Antibody variants against a Weissella universal stress protein

The antibody Fv studied here covers a surface of helices and strands on a Weissella universal stress protein, where glutamates lie among aromatic and aliphatic side chains. Every structure and outcome below is a computed prediction, and none comes from a laboratory measurement.

Target: MVEAKHFKHVLAAVDDSELGQLALVNAIHQAQEDGSKLTILSVFEADQMNVFDYFSKEKNAAAREDVEQALERYRQVAVDAGVPNIETLLSEGEPGEVIVKDVIPSINPDMVVIGSHSQKGAEKYFGSQSSYVANNAPITVMIVR

Starting antibody: VH: QVQLQESGPGLVKPSETLSLTCTVSGFSLKLHDLHWVRQAPGKGLEWLGVISKSGLTKYNTPFTSRLTISVDTSKNQFSLKLSSVTAADTAVYYCARENLSALAHWGQGTLVTVSS VL: EIVLTQSPDFQSVTPKEKVTITCRASQSIYRSLHWYQQKPDQSPKLLIKHAKTLESGIPSRFSGSGSGTDFTLTINSLEAEDAATYYCQQDYKWPLTFGQGTKLEIK

Backbone model:
């Protein structure tokens, strides 16, 4: 007999695109259903990343602030929906690689929710990486369309 | 649930090395930048340095030759070593973690006195 | 290095008063300025990030404004528990720097 999984920790990759927002509300619904911890992740994509340029705060100040303010709005949506255990996370780099190589191993979620693609600018475009996550993540992947 | 706690000796002799450890819980050290800040008695806050989530360090200019910040992820700890201390290094030392840039999570602080 | 200069250094205030503290940066720092409250023998507590965004759990009587070089922290109706030292801090450019502090006392 096979039974449905109950997820204890849901990771949502979220941006301001329609599909990023759909990922957020579906992740919230899943966390409500299972009483899960919810981690809301946004990935900042700097165009010409190197260690020295990335570590320079002034180079990215406005774009980084926009992502951080958005994350606070996303957190509030989850709070208002009654999700009791919420964490926000900002990471930098290629979204699919960041999710699979850095975030999943570090926080051990058992589900990740992502959009299939995004029409937003490159630093906020997350959905183009969805096939990479689906193929390489060792956990349940929900791709919202 | 995010917690940071400083530990180390409260007294250090001049010219020796000040060594502190910050033990963390409720988050992964690999996903956050980690800072040390100090405050001399009756004085303001002074940023010492940071170790990035990728392991890179940045130190405040006066400390570049004396300060080392390191991480031990297996113990959920990051550390500060400050060499060749003088009485001017007497301060409360804080470890801190950002929450989306700003330093939202601080340890309780530990007083280190440099005295012969 | 970016110098942050707070004004005033010290202010004695009456409960329910509106209090304004300023922070001036030596060069433009966009909105990369944060405000902290520190009570005696306590760790600093983040109040406001990015010049104007109130941190979760901070009373709405606190507000921040400004951009560029001139920033303001406002306490609209001072409570006795607000007696503390207040620091601005920038993270626009390394090294991170703090203002010298503004001490508020209740009269």
């Amino acid at each position: 007999m096979v039974e449905a999984k109950h997820f204890k920790h849901v990771l949502a990759a979220v941006d301001d695109s329609e599909l990023g927002q759909l990922a957020l509300v579906n992740a919230i619904h899943q966390a409500q259903e299972d009483g899960s911890k919810l981690t809301i992740l946004s990935v900042f994509e700097a165009d010409q990343m190197n260690v020295f340029d990335y570590f320079s705060k002034e180079k990215n100040a406005a774009a980084r602030e926009d992502v951080e303010q958005a994350l606070e709005r996303y957190r509030q949506v989850a709070v208002d929906a009654g999700v009791p255990n919420i964490e926000t996370l900002l990471s930098e780099g290629e979204p699919g690689e960041v999710i699979v190589k850095d975030v999943i191993p570090s926080i051990n979620p058992d589900m990740v929710v992502i959009g299939s693609h995004s029409q937003k600018g490159a630093e906020k475009y997350f959905g183009s990486q969805s096939s990479y996550v689906a193929n390489n993540a060792p956990i349940t992947v929900m791709i919202v369309r | 649930q995010v917690q940071l706690q400083e530990s180390g000796p409260g007294l250090v002799k001049p010219s020796e090395t000040l060594s502190l450890t910050c033990t963390v819980s409720g988050f992964s050290l690999k996903l956050h930048d980690l800072h040390w800040v100090r405050q001399a008695p009756g004085k303001g806050l002074e940023w010492l340095g940071v170790i990035s989530k990728s392991g890179l360090t940045k130190y405040n200019t006066p400390f570049t030759s004396r300060l080392t910040i390191s991480v031990d992820t297996s113990k959920n700890q990051f550390s500060l070593k400050l060499s060749s201390v003088t009485a001017a290094d007497t301060a409360v030392y804080y470890c801190a973690r950002e929450n989306l840039s700003a330093l939202a999570h601080w340890g309780q602080g530990t007083l280190v006195t440099v005295s012969s | 290095e970016i110098v942050l200069t707070q004004s005033p250094d010290f202010q004695s205030v009456t409960p329910k008063e509106k209090v304004t503290i300023t922070c001036r940066a030596s060069q433009s720092i966009y909105r990369s300025l944060h405000w902290y409250q520190q009570k005696p023998d306590q760790s600093p507590k983040l109040l406001i990030k990015h010049a104007k965004t109130l941190e979760s759990g901070i009373p709405s009587r606190f507000s921040g404004s400004g951009s560029g070089t001139d920033f303001t922290l406002t306490i609209n109706s001072l409570e006795a528990e607000d007696a503390a030292t207040y620091y601005c801090q920038q993270d626009y450019k390394w090294p991170l720097t703090f203002g010298q502090g503004t001490k508020l006392e209740i009269k």

Numbering is sequential along each chain. Antibody residues are marked heavy or light, and all others belong to the target. Each round mutates the parent sequence, the best design so far, and is compared with it.

Round 1. Problem: Heavy Lys30 grazes Ser106, and heavy Ser101 hydrogen-bonds to Glu68. What do heavy K30D and S101H do? Solution: They are predicted to destabilize the complex greatly and are dropped. No reliable pose emerges, but histidine may be too large to replace serine beside Glu68.

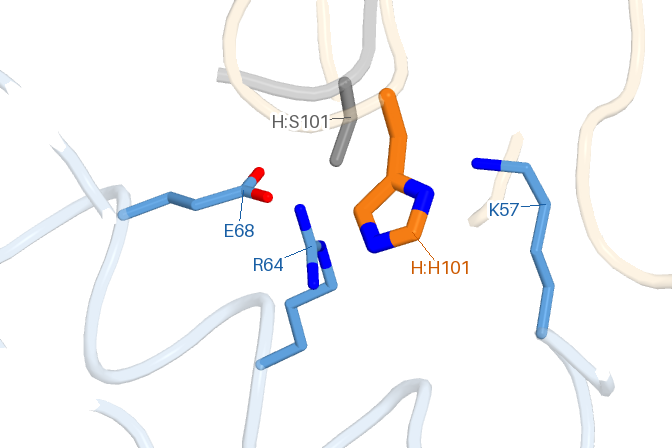
Heavy S101H, overlaid on the parent's pose, is shown with the old side chain gray, the new one orange, and target Lys57, Arg64 and Glu68 blue. Each close-up shows one of several predicted models, with close polar atoms joined by dashes; the discussion ignores those that don't recur across predictions.

Round 2. Problem: Heavy Leu100 rests against Glu68 and Leu71, while light Tyr92 contacts Glu58 and Ala61 and shares a backbone hydrogen bond with Glu58. How do heavy L100M and light Y92E fare? Solution: Strong destabilization is predicted, so the parent sequence stays. The new contacts are uncertain, though a glutamate near Glu58 could bring repulsion and sacrifice aromatic packing.

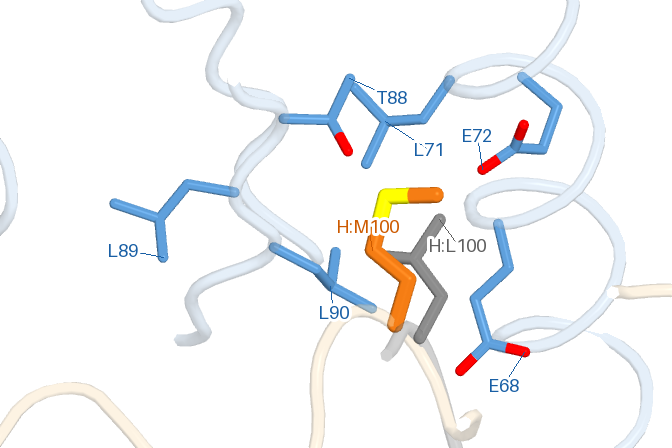
Heavy L100M is shown with target Glu68, Leu71 and Leu90.

Round 3. Problem: Light Tyr30 lies against Ala61 and Ala62, and light Arg31 forms a salt bridge with Glu65. What follows from light Y30I and R31K? Solution: The pair is predicted to stabilize the complex and is carried forward. Light Ile30 contacts Ala62, while light Lys31 only brushes Glu65 and Gln69. Light His50 gains a hydrogen bond to Glu65, and light Trp94 settles against Tyr54, moving its hydrogen bond from the backbone of Phe55 to that of Tyr54. These adjustments may outweigh the lost salt bridge.

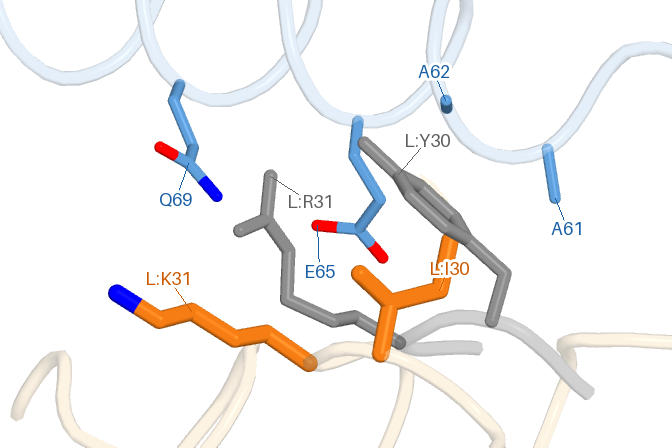
Light Y30I and R31K appear with target Ala61, Ala62, Glu65 and Gln69.

Round 4. Problem: Heavy Leu56 skims Tyr54, light Ile30 contacts Ala62, and light Glu55 has no lasting target contact. What happens with heavy L56Y plus light I30Y and E55V? Solution: Together they are predicted to destabilize the complex sharply, and none is kept. Heavy Tyr56 meets Val51, light Tyr30 covers Ala61 and Ala62, and light Val55 finds no steady partner. Light Ser32 and light His50 lose their hydrogen bonds to Glu65, a possible cause, although the histidine bonds to Glu68 instead.

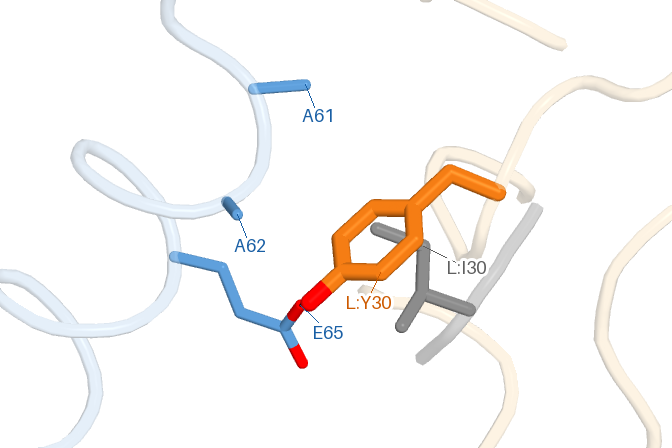
Light I30Y is shown with target Ala61, Ala62 and Glu65.

Round 5. Problem: Heavy His32 just reaches Leu89, and light Asp91 sits near Glu65, another negative charge. How does the complex respond to heavy H32V and light D91W? Solution: It is predicted to be greatly destabilized, leaving the parent sequence in place. The variant cannot be placed confidently. Tryptophan's bulk may cost more than removing the charge saves.

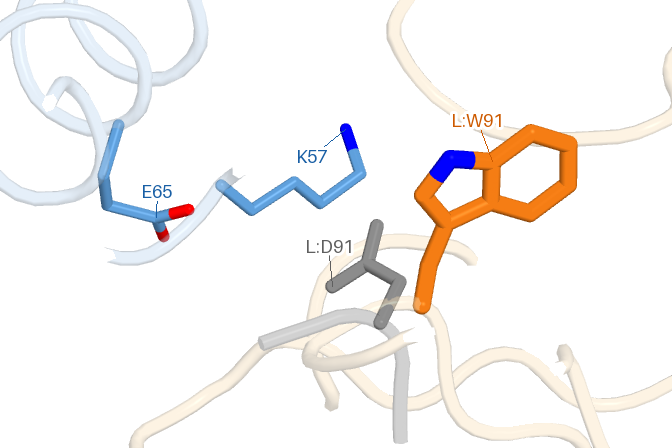
Light D91W appears with target Lys57 and Glu65.

Round 6. Problem: Heavy His32 and heavy Asn99 graze the strand residues Leu89 and Thr88, respectively, while light Ser32 hydrogen-bonds to Glu65. What comes of heavy H32Y and N99H with light S32A? Solution: These mutations are predicted to stabilize the complex and enter the parent sequence. Heavy Tyr32 leans on Leu89, heavy His99 packs and hydrogen-bonds with Thr88, and heavy Leu100 trades Glu72 for Leu90. Light Ala32 only brushes Glu65. A closer fit along the strand plausibly offsets the lost serine bond, though no single mutation can be credited.

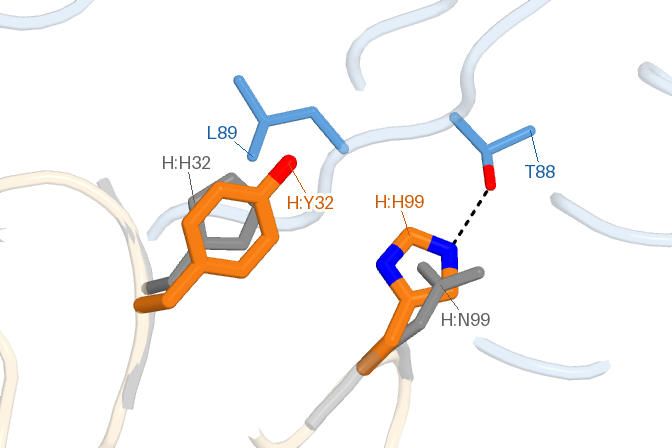
Heavy N99H and H32Y are shown with target Thr88 and Leu89.

Round 7. Problem: Heavy Val50 has marginal contact with Tyr54, as light Leu96 does with Lys57. What is the effect of heavy V50F and light L96E? Solution: The prediction is a large destabilization, and both are discarded. Light Glu96 forms a salt bridge with Lys57, while heavy Phe50 has no steady target partner. The contacts do not explain the result; burying a charge or crowding neighbouring loops might.

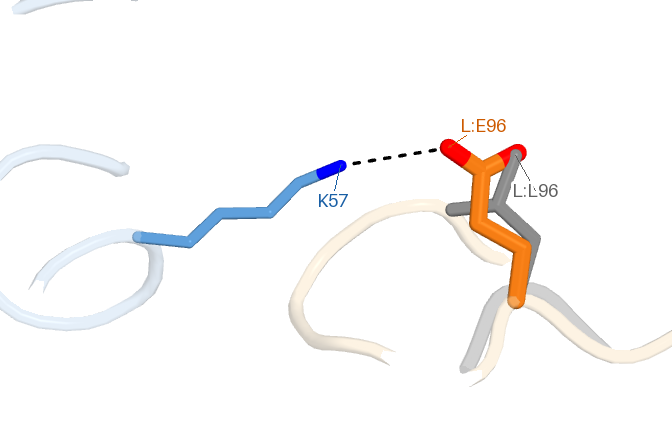
Light L96E appears with target Lys57.

Round 8. Problem: Light His50 hydrogen-bonds to Glu65 and lies against both it and Glu68, while light Lys93 contacts Glu58. What do light H50N and K93D bring? Solution: They are predicted to destabilize the complex severely and are set aside. Light Asn50 scarcely reaches Glu68, light Asp93 puts negative charge against Glu58, and light Ile30 leaves Ala61 and Ala62. Repulsion and a looser fit on the helix probably both contribute.

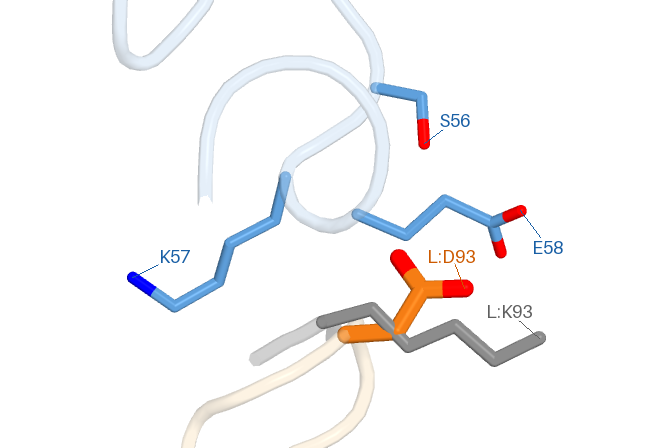
Light K93D is shown with target Ser56, Lys57 and Glu58.

Round 9. Problem: Heavy Tyr32 contacts Leu89, heavy Leu100 sits among Glu68, Leu71 and Leu90, and light Ile30 covers Ala61 and Ala62. How do heavy Y32I and L100Y fare alongside light I30H? Solution: The parent sequence stands, as the trio is predicted to destabilize the complex greatly. With no dependable pose, any reason is tentative, but tyrosine may not fit where leucine sits between helix and strand.

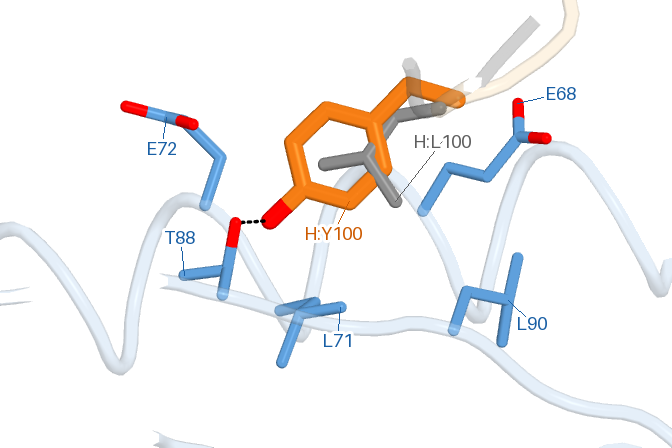
Heavy L100Y appears with target Glu68, Leu71 and Leu90.

Round 10. Problem: Heavy Leu31 nestles against Leu89, Val103 and Ser106, and heavy Lys58 skims Phe55. What results from heavy L31Y and K58R? Solution: A much less stable complex is predicted, so neither is retained. The new contacts cannot be assigned with confidence. The largely nonpolar patch around Val103 may suit leucine better than a bigger ring tipped with a hydroxyl.

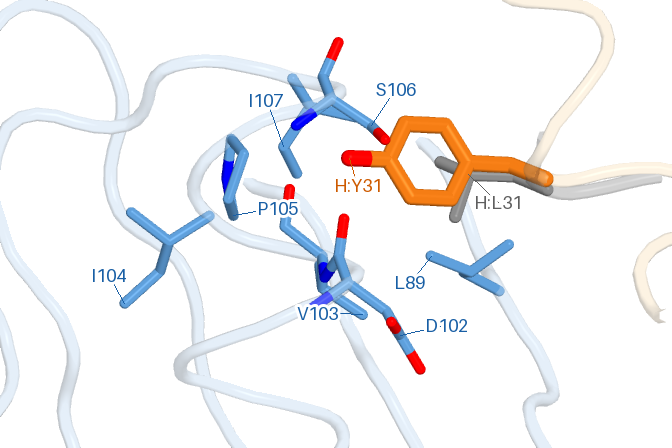
Heavy L31Y, overlaid on the parent's pose, is shown with target Leu89, Asp102, Val103 and Ser106.

Round 11. Problem: Heavy Val50 grazes Tyr54, heavy Ser52 rests against it, and light Ile30 contacts Ala61 and Ala62. What about heavy V50W and S52F with light I30V? Solution: This set is predicted to destabilize the complex strongly and is dropped. Heavy Trp50 reaches Phe55, and heavy Phe52 meets Tyr54 and Glu92, but light Val30 merely brushes Glu65. Lost packing on the alanines, or strain from the large rings, may outweigh the added contacts.

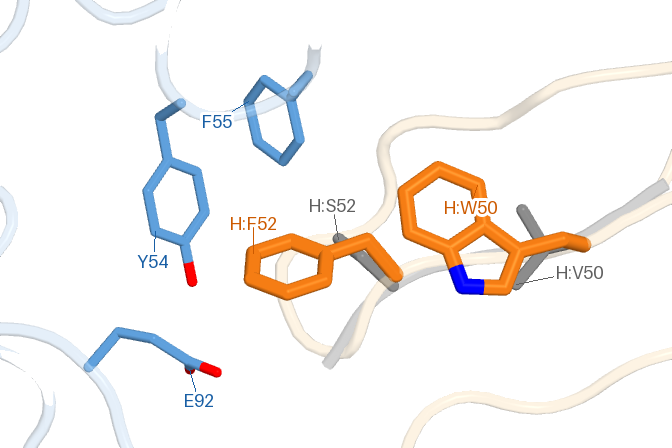
Heavy S52F and V50W appear with target Tyr54, Phe55 and Glu92.

Round 12. Problem: Heavy Leu31 contacts Leu89, Val103 and Ser106, while heavy His99 packs and hydrogen-bonds with Thr88. What happens when heavy L31Y accompanies heavy H99T? Solution: Severe destabilization is predicted, and the parent sequence is unchanged. No trustworthy pose results. The tyrosine shared with round 10 is a suspect, although it is never tested alone and threonine may be too short to reach Thr88.

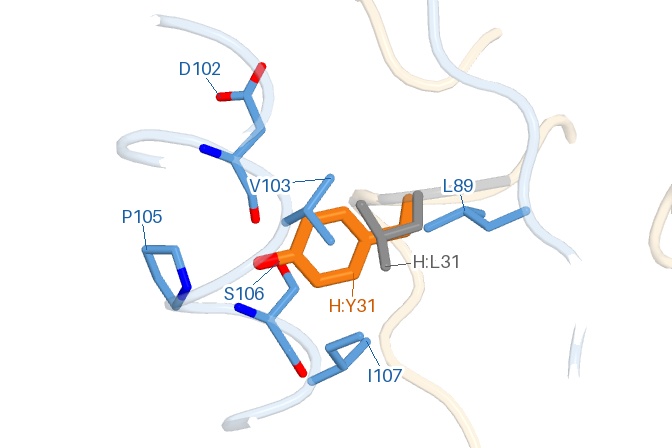
Heavy L31Y, laid onto the parent's pose, appears with target Leu89, Val103, Ser106 and Ile107.

Round 13. Problem: Light Ala32 skims Glu65, while light His50 hydrogen-bonds to that glutamate and lies against it and Glu68. How do light A32H and H50Q fare? Solution: They are predicted to destabilize the complex and are not kept. Light His32 contacts Ala61 and hydrogen-bonds to its backbone and to Arg64, while light Gln50 bonds to Glu68. These gains may not repay the lost Glu65 bond and the departure of light Ile30 from Ala61 and Ala62.

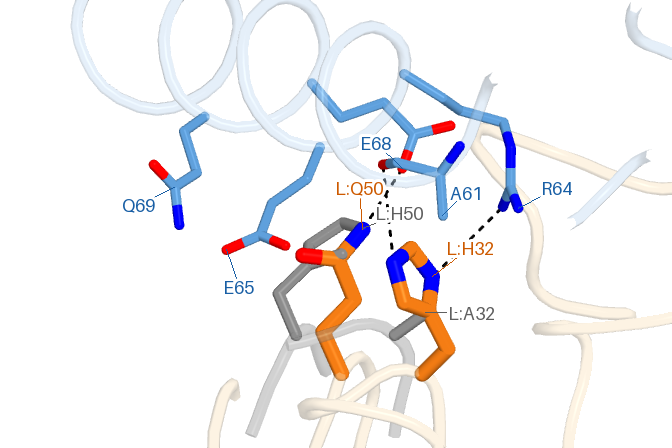
Light H50Q and A32H are shown with target Ala61, Arg64, Glu65 and Glu68.

Round 14. Problem: Heavy Tyr32 leans on Leu89, and heavy Lys58 just reaches Phe55. What do heavy Y32H and K58V do? Solution: The pair is predicted to stabilize the complex and is adopted. Heavy His32 only grazes Leu89, but heavy Val58 fits against Tyr54 and Phe55. Heavy Ser28 gains a hydrogen bond to Ser106, and heavy Leu31 reaches Asp102. A compact, nonpolar valine plausibly suits the aromatic pair better than a flexible, charged lysine.

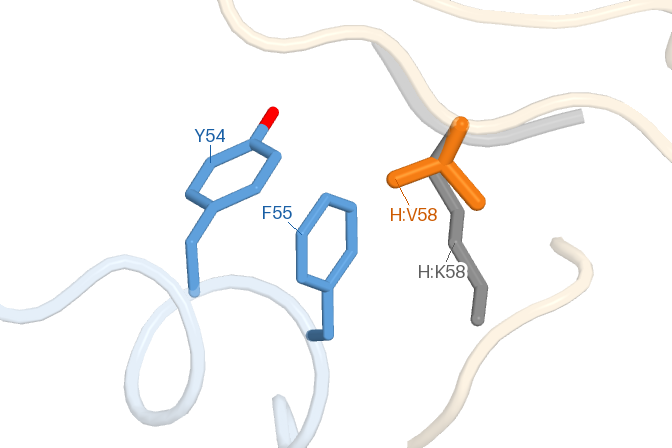
Heavy K58V appears with target Tyr54 and Phe55.

The best design is that of round 14. It differs from the start by heavy K58V and N99H and light Y30I, R31K and S32A, which together are predicted to stabilize the complex greatly, with a confidently modelled interface.

Final antibody: VH: QVQLQESGPGLVKPSETLSLTCTVSGFSLKLHDLHWVRQAPGKGLEWLGVISKSGLTVYNTPFTSRLTISVDTSKNQFSLKLSSVTAADTAVYYCAREHLSALAHWGQGTLVTVSS VL: EIVLTQSPDFQSVTPKEKVTITCRASQSIIKALHWYQQKPDQSPKLLIKHAKTLESGIPSRFSGSGSGTDFTLTINSLEAEDAATYYCQQDYKWPLTFGQGTKLEIK

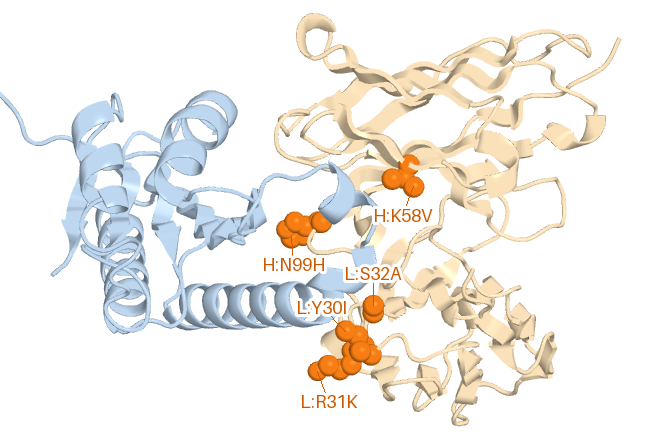
The whole final complex shows the target in pale blue, the antibody in pale orange, and side chains that differ from the start as orange spheres.

What does this target want from a binder? Since the mutations come in groups, preferences at single positions are inferences. Along the acidic helix, the predictions favor hydrogen-bond donors and complementary charges: light His50 at Glu65, heavy Ser101 at Glu68, light Lys49 at Glu72 and light Asp91 at Lys57. Light Ile30 covers Ala61 and Ala62, while light Tyr92 and light Lys93 meet Glu58.

Around Tyr54 and Phe55, they favor nonpolar packing from light Trp94, heavy Leu56 and heavy Val58, with a small serine at heavy position 52. Along the strand and its neighbouring helices, they favor leucines at heavy positions 31 and 100, supported by polar partners: heavy His99 for Thr88, heavy Lys53 for Glu92 and heavy Ser28 for Ser106.

The predictions disfavor variants with acids near Glu58, replacements for light His50, or bulky rings at heavy positions 31, 50, 100 and 101 or light position 91. A new salt bridge or extra hydrogen bonds do not by themselves ensure a more stable predicted complex.